The target is a RidA family protein from Hyphomicrobiales.

Target sequence: MIDRSKGVAAGRSSGSGFGNLVWAVATSDDKSLDLKGQVAAAFAKIDRVLGELGTDRRNLLSVTVFLANLDDKKAFDIEWLSWVGDNPGHWPQRMCIGATLSAGTLVEISVVAARPG

Starting binder: GLEELLARVEAHMASVKRRAPNLEYSVSPDPGTPNAAAVVLLDSPNEEDDAWFMVRFRAAGDRYEIISIKPLNEPGERHLPRLERLLAQ

In silico complex, binder last:
Amino acid sequence: MIDRSKGVAAGRSSGSGFGNLVWAVATSDDKSLDLKGQVAAAFAKIDRVLGELGTDRRNLLSVTVFLANLDDKKAFDIEWLSWVGDNPGHWPQRMCIGATLSAGTLVEISVVAARPG
Amino acid sequence: GLEELLARVEAHMASVKRRAPNLEYSVSPDPGTPNAAAVVLLDSPNEEDDAWFMVRFRAAGDRYEIISIKPLNEPGERHLPRLERLLAQ
């Protein structure tokens, strides 16, 4: 059985759950925000989707970060550490790469998390 | 309350950044401690070292105090005394 977290876009969901695994993807809806603002919005969506699917950011397994401009990586890492916290037992694997994103989107974040079975 | 603490911590960190311009930081509420602020901090004292820290502040009457400074990586461990001096001023 596949659980879904609905998004607003046709043809795709904000998240899925299957067995002990949860997937979520987010960008900021407000493209006028600077990097810190778009990252905060994306993190908030991920928190909501993970919660809807029975888990949270302490259970992250894998995270892929797409930045429209890799010059933003240090600014992103500041917000990242604020979000994941200072407990290494909660730190997921992570990849952070540059990519062409939709106009105005500065960051897109894809996560996989575990949930109790 | 918490909004006043965050504003005071932000002002303190802005003062630290004026003395150490390469320092980057973000102030947020500490989700694990009521009436506390968490500051993620990057200090880059040279081209090879990015020293990362989590610094926690709490309210102390009309002011604030640091309750912890935690290095988050090996350069953070090596450069902790430098950060301690910067925060004390």

All structures and binding effects here are computed, not measured, and may be mistaken.

## Candidate 1: S28Y, W52V, M54K

In the starting binder, the first template, Ser28 hydrogen-bonds to target Ser82, Trp52 covers target Asp77, Ile78 and Leu81, and Met54 meets target Gly85 and Asp86. With S28Y, W52V and M54K on the binder, predicted affinity decreases sharply. No reliable binding arrangement emerges, and the mutations' effects cannot be separated.

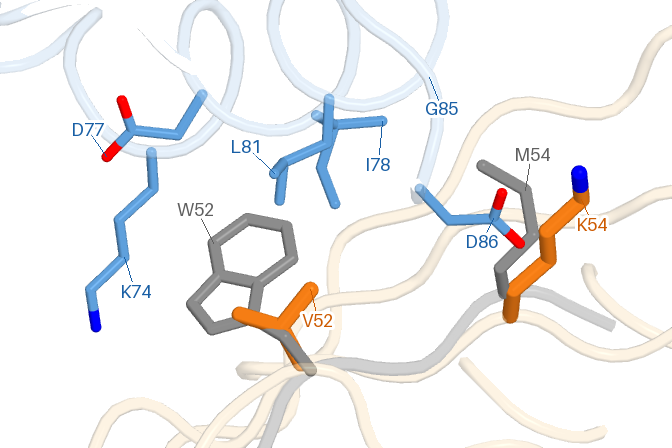
W52V and M54K near target Ile78, Leu81 and Asp86, with old side chains gray, new ones orange and target residues blue. Throughout, dashed lines are the polar contacts of just the one model drawn; a bond that most other predictions lack is treated as absent in the text.

## Candidate 2: E24L

Glu24, on the binder's first strand, rests against target Ile78. Under E24L, interaction is predicted to be favored, and this candidate becomes the template. Leu24 keeps the contact, probably suiting the nonpolar isoleucine better than a carboxylate does. Binder Val39 also takes over from Val40 against target Ile78, Leu81 and Ser82.

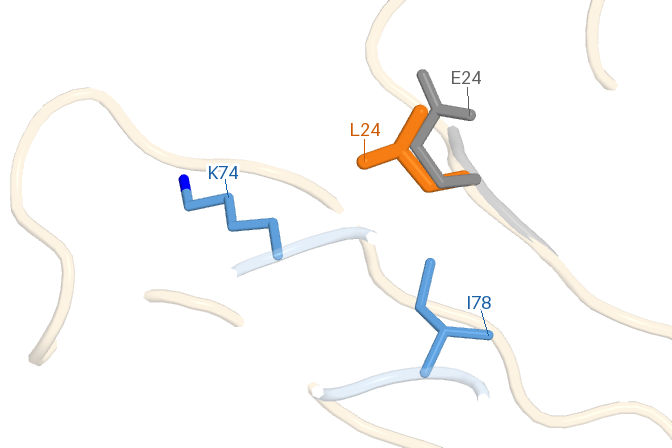
E24L beside target Lys74 and Ile78.

## Candidate 3: R8D, D43L, W52F

The binder's helical Arg8 has no steady partner, loop residue Asp43 salt-bridges target Lys74, and Trp52 covers target Asp77, Ile78 and Leu81. Relative to the template, R8D, D43L and W52F seem to leave modelled complex formation unaffected. The bridge disappears, Phe52 loses target Ile78, and binder Val40 resumes Val39's contacts. These changes may be minor or may offset one another.

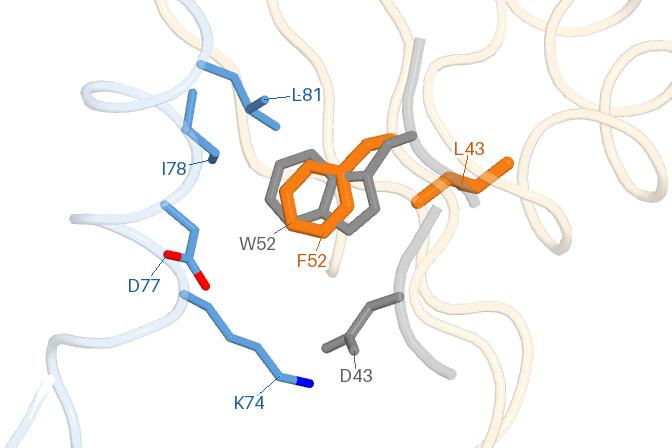
W52F and D43L with target Lys74, Asp77, Ile78 and Leu81.

## Candidate 4: L24D, M54R, L72V

Binder Leu24 touches target Ile78, Met54 touches target Asp86, and Leu72 lies against target Leu81 and Asp86. With L24D, M54R and L72V, the modelled complex seems far more loosely bound. The binder cannot be placed with confidence. Charging two nonpolar contacts while shortening a third plausibly undermines packing.

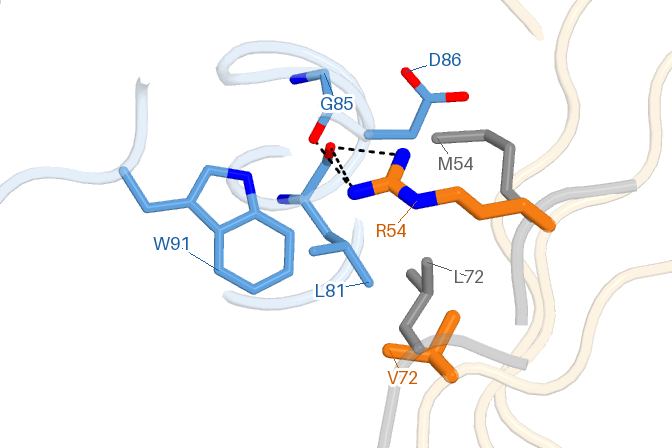
M54R and L72V near target Leu81, Asp86 and Trp91.

## Candidate 5: Y25N

Tyr25, on the binder's first strand, only grazes target Ile78. The Y25N candidate's predicted affinity probably stays level with the template. Asn25 is equally peripheral, suggesting that the ring adds little to recognition.

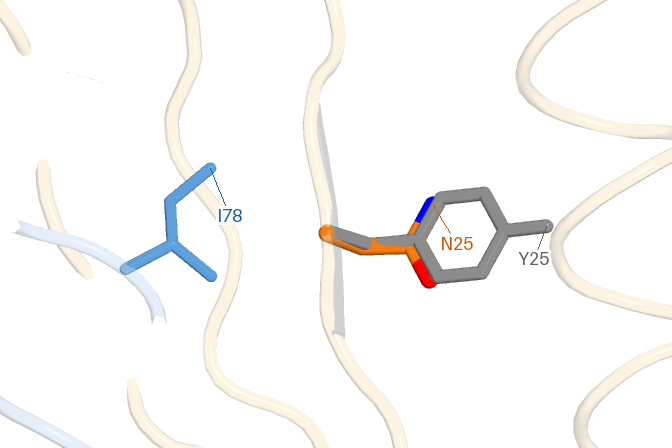
Y25N near target Ile78.

## Candidate 6: E47P

Binder loop residue Glu47 forms a salt bridge with target Lys73 but also lies near the like charge of target Asp77. With E47P on the binder, computed affinity roughly matches the template. Proline makes no lasting contact, so losing an attraction and a repulsion together may cancel out.

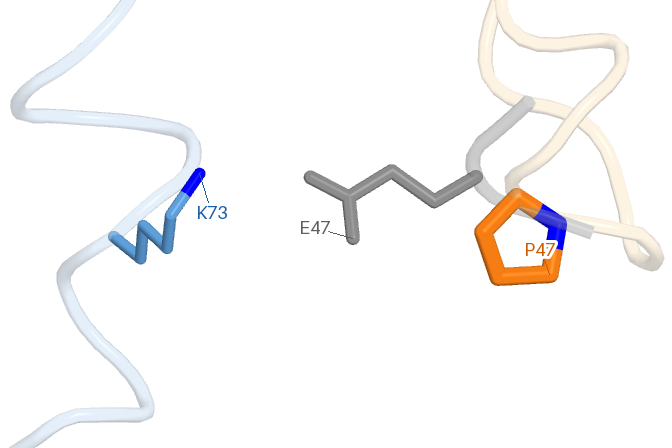
E47P near target Lys73.

## Candidate 7: E47D

E47D shortens the same binder glutamate, the partner of target Lys73, while preserving its charge. Under this mutation, interaction is expected to be essentially unaffected. Asp47 pairs with target Lys74 instead, apparently an even exchange of salt bridges.

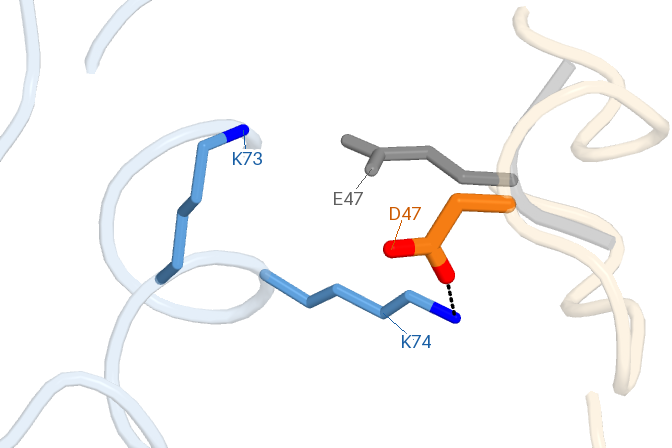
E47D with target Lys73 and Lys74.

## Candidate 8: S28Y

Ser28, on the binder's first strand, hydrogen-bonds to target Ser82. Relative to the template, S28Y alone seems to strongly disfavor modelled complex formation. Tyr28 presses against that serine without the bond, binder Ser26 loses its bond to target Glu79, and packing on target Ile78 and Leu81 passes from binder Val39 to Val40. The bulky ring probably pushes the sheet out of position on the target helix.

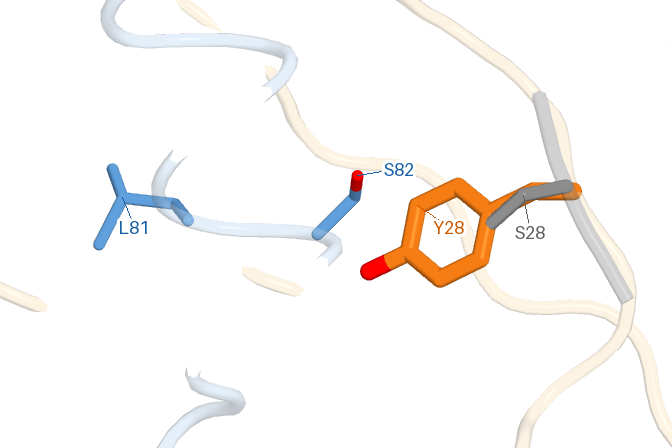
S28Y beside target Leu81 and Ser82.

## Candidate 9: L72R

Leu72 reaches from a binder loop to target Leu81 and Asp86. With L72R, the predicted complex seems much more loosely bound. No dependable docking geometry remains. Although arginine could in principle pair with the aspartate, nonpolar packing against the target leucine appears more valuable.

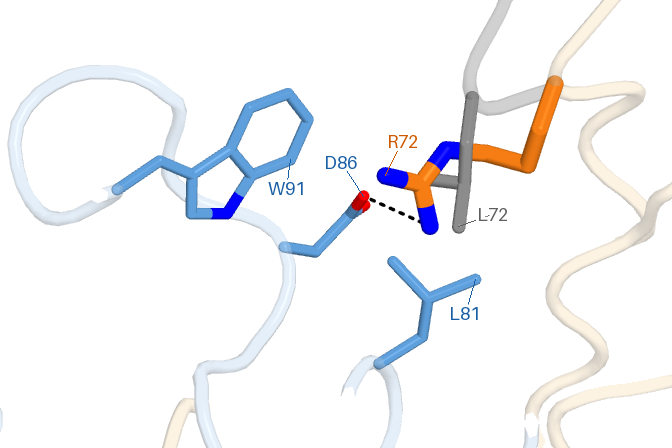
L72R near target Leu81, Asp86 and Trp91.

## Candidate 10: V39H, L41E, K70H

On the binder's second strand, Val39 contacts target Ile78, Leu81 and Ser82, and Leu41 contacts target Lys74. Binder Lys70 holds target Asp86 through a salt bridge and a backbone hydrogen bond. With V39H, L41E and K70H, predicted affinity probably sinks far below the template. The bound arrangement becomes uncertain, perhaps because polar groups enter a nonpolar patch while histidine, shorter and mostly neutral, substitutes poorly for lysine.

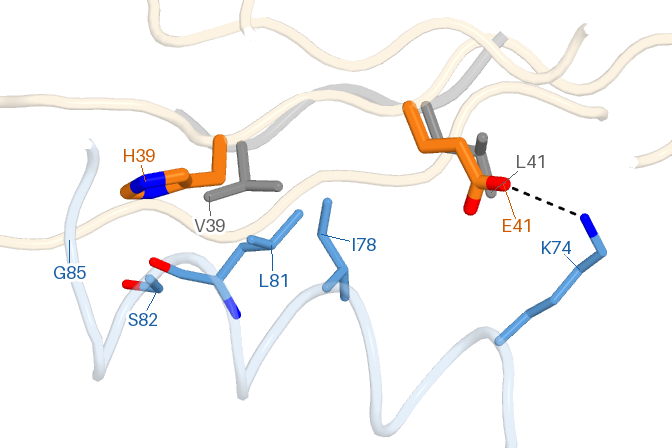
V39H and L41E facing target Lys74, Ile78, Leu81 and Ser82.

## Candidate 11: S26R

Ser26, on the binder's first strand, hydrogen-bonds to target Glu79. With S26R on the binder, predicted affinity about matches the template. Arg26 salt-bridges that glutamate and leans on target Ile78, but it also approaches target Lys36, whose positive charge may cancel the gain.

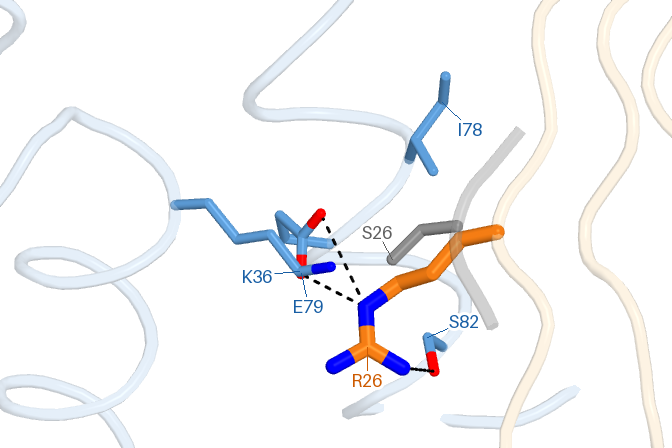
S26R among target Lys36, Ile78 and Glu79.

## Candidate 12: W52Y

Trp52, on the binder's third strand, spans target Asp77, Ile78 and Leu81. Under W52Y, interaction is predicted to be favored, and the mutation joins E24L in the template. Tyr52 retains these partners, while binder Leu24 shifts from target Ile78 to Lys74 and binder Ser26 gains contact with that isoleucine. The smaller ring may let the sheet settle more comfortably against the helix.

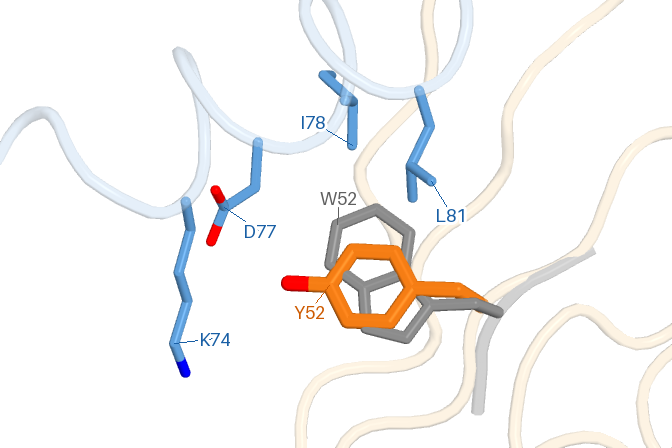
W52Y against target Asp77, Ile78 and Leu81.

## Candidate 13: N46D

Binder loop residue Asn46 has no consistent target contact. Relative to the template, N46D seems to leave predicted complex formation unchanged. Asp46 also lacks a partner, so its charge presumably lies too far away to matter.

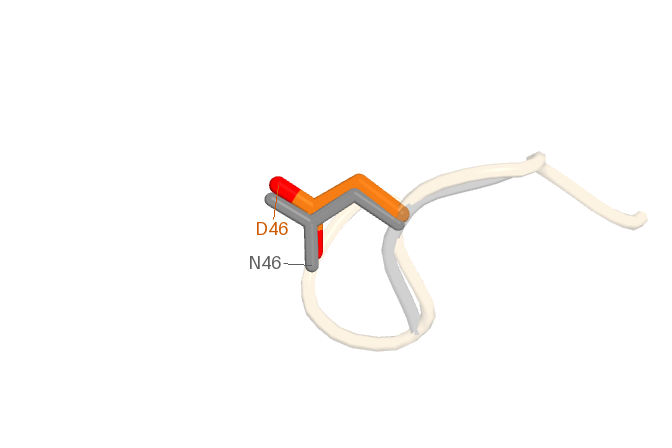
N46D, with no target residue close enough to draw.

## Candidate 14: S44W

Ser44, in the same binder loop, brushes target Lys74. With S44W, the modelled complex seems far more loosely bound. Trp44 packs against the lysine, and binder Val40 replaces Val39 on the target helix. Crowding is possible, but the same valine exchange accompanies a neutral outcome in candidate 3, so the contacts do not fully explain the loss.

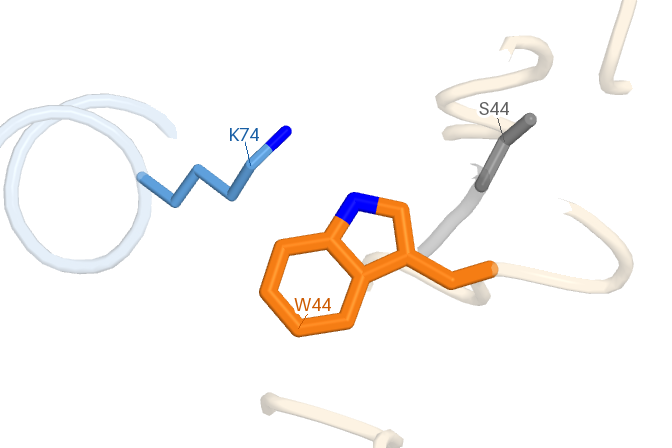
S44W beside target Lys74.

## Candidate 15: L24I, V27S, R56A

Binder Leu24 rests on target Lys74, Val27 skims target Lys36, and Arg56 salt-bridges target Asp86. With L24I, V27S and R56A, computed affinity probably falls below the template. Ile24 makes only glancing contacts, Ser27 stays marginal, and neither Ala56 nor binder Met54 holds target Asp86. A weaker grip on that aspartate is a likely contributor, though no mutation is tested alone.

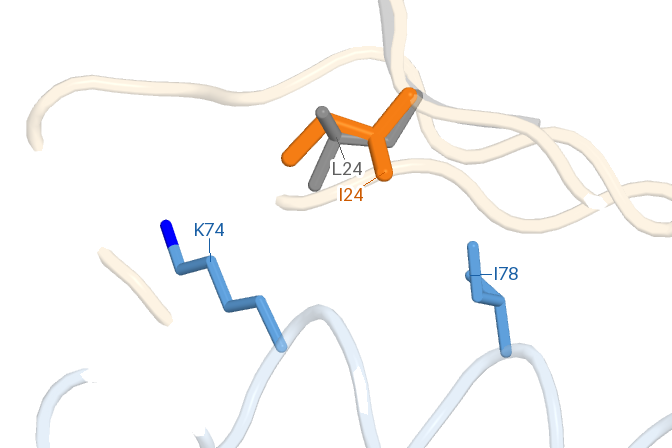
L24I near target Lys74 and Ile78.

## Candidate 16: S28A, A37K, E47P

Binder Ser28 hydrogen-bonds to target Ser82, second-strand Ala37 has no steady partner, and Glu47 pairs with target Lys73. With S28A, A37K and E47P on the binder, predicted affinity increases, and all three enter the template. Ala28 scarcely reaches target Ser82, but Lys37 lies against that serine and hydrogen-bonds to its backbone. Pro47 gives up the salt bridge. The lysine's new contacts may outweigh the losses, although its contribution is not isolated.

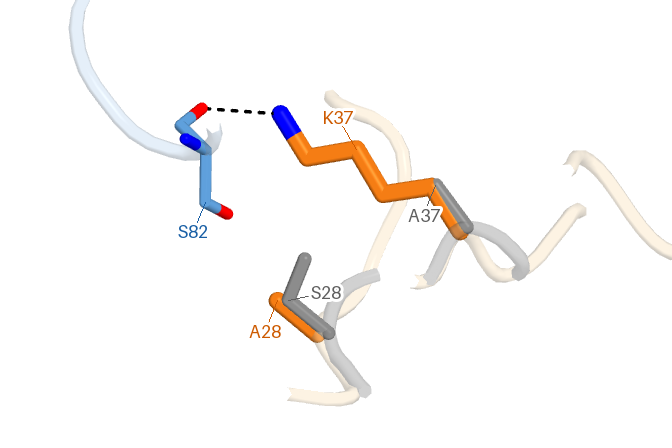
S28A and A37K around target Ser82.

## Candidate 17: L41P, K70L, L72I

Binder Leu41 touches target Lys74, fourth-strand Lys70 bonds to target Asp86, and Leu72 meets target Leu81 and Asp86. Under L41P, K70L and L72I, interaction is expected to be strongly disfavored. Leu70 touches the aspartate without polar bonds, Ile72 trades it for target Trp91, and Pro41 adds target Ile78. Binder Ser26, Asp43 and Tyr52 each lose some packing. Both the missing lysine and a strand distorted by proline could contribute.

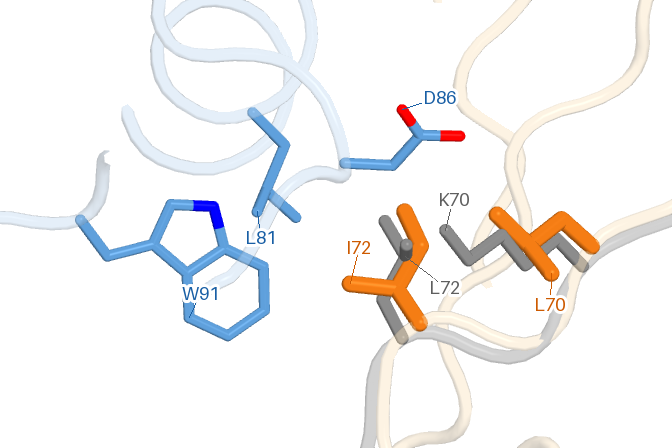
L72I and K70L near target Leu81, Asp86 and Trp91.

## Candidate 18: M54K

Met54, on the binder's third strand, lies against target loop residues Gly85 and Asp86. Relative to the template, M54K seems to greatly disfavor predicted complex formation. Lys54 gains a salt bridge to the aspartate, but the methionine's packing disappears and binder Leu72 loses that residue too. The ion pair probably cannot repay the lost packing and the cost of stripping water from a charge.

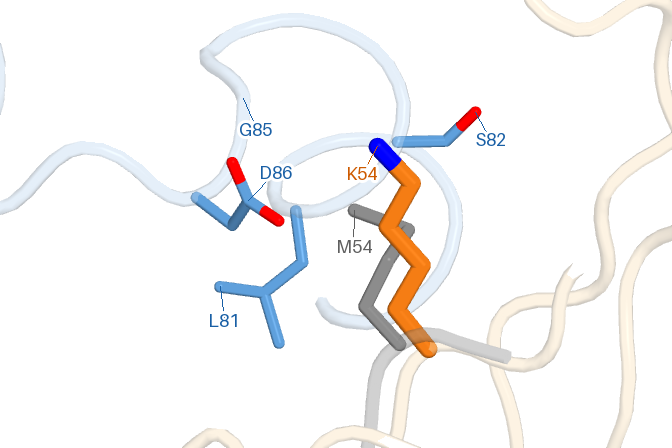
M54K beside target Gly85 and Asp86.

## The resulting binder

Candidate 16 is the best overall. It carries E24L, S28A, A37K, E47P and W52Y, has a confidently modelled interface, and is predicted to bind far better than the starting design.

Final binder: GLEELLARVEAHMASVKRRAPNLLYSVAPDPGTPNAKAVVLLDSPNPEDDAYFMVRFRAAGDRYEIISIKPLNEPGERHLPRLERLLAQ

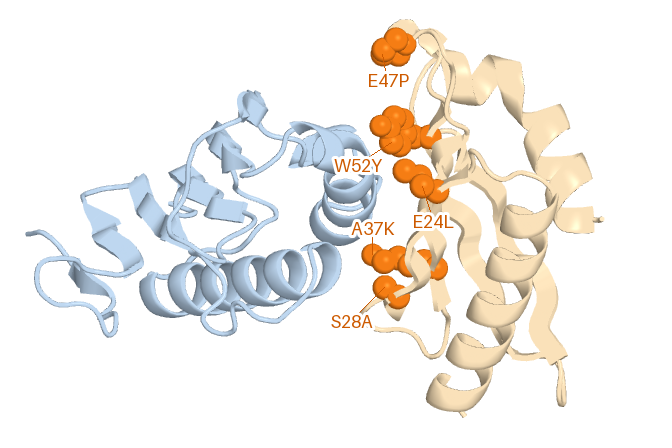
The final complex, with the target pale blue, the binder pale orange and mutated side chains as orange spheres.

The predictions favor a binder sheet that covers target Ile78 and Leu81 with largely nonpolar side chains: valine at 39, tyrosine in preference to tryptophan at 52, and leucine at loop position 72. Binder Leu24 and Leu41 pack against target Lys74, whose charge is met by binder Asp50 and the seemingly replaceable Asp43. Further along the helix, binder Ser26 bonds to target Glu79, and target Ser82 is best served by a small residue at 28 together with lysine at 37. At target Asp86, the models favor positive charges at binder positions 56 and 70, with uncharged methionine at 54.

They disfavor bulky rings at 28 and 44 and positive charge at 54 and 72, while tolerating the changes tried at 25, 46 and 47. Against this target, a new salt bridge appears to be a poor trade for packing that already fits.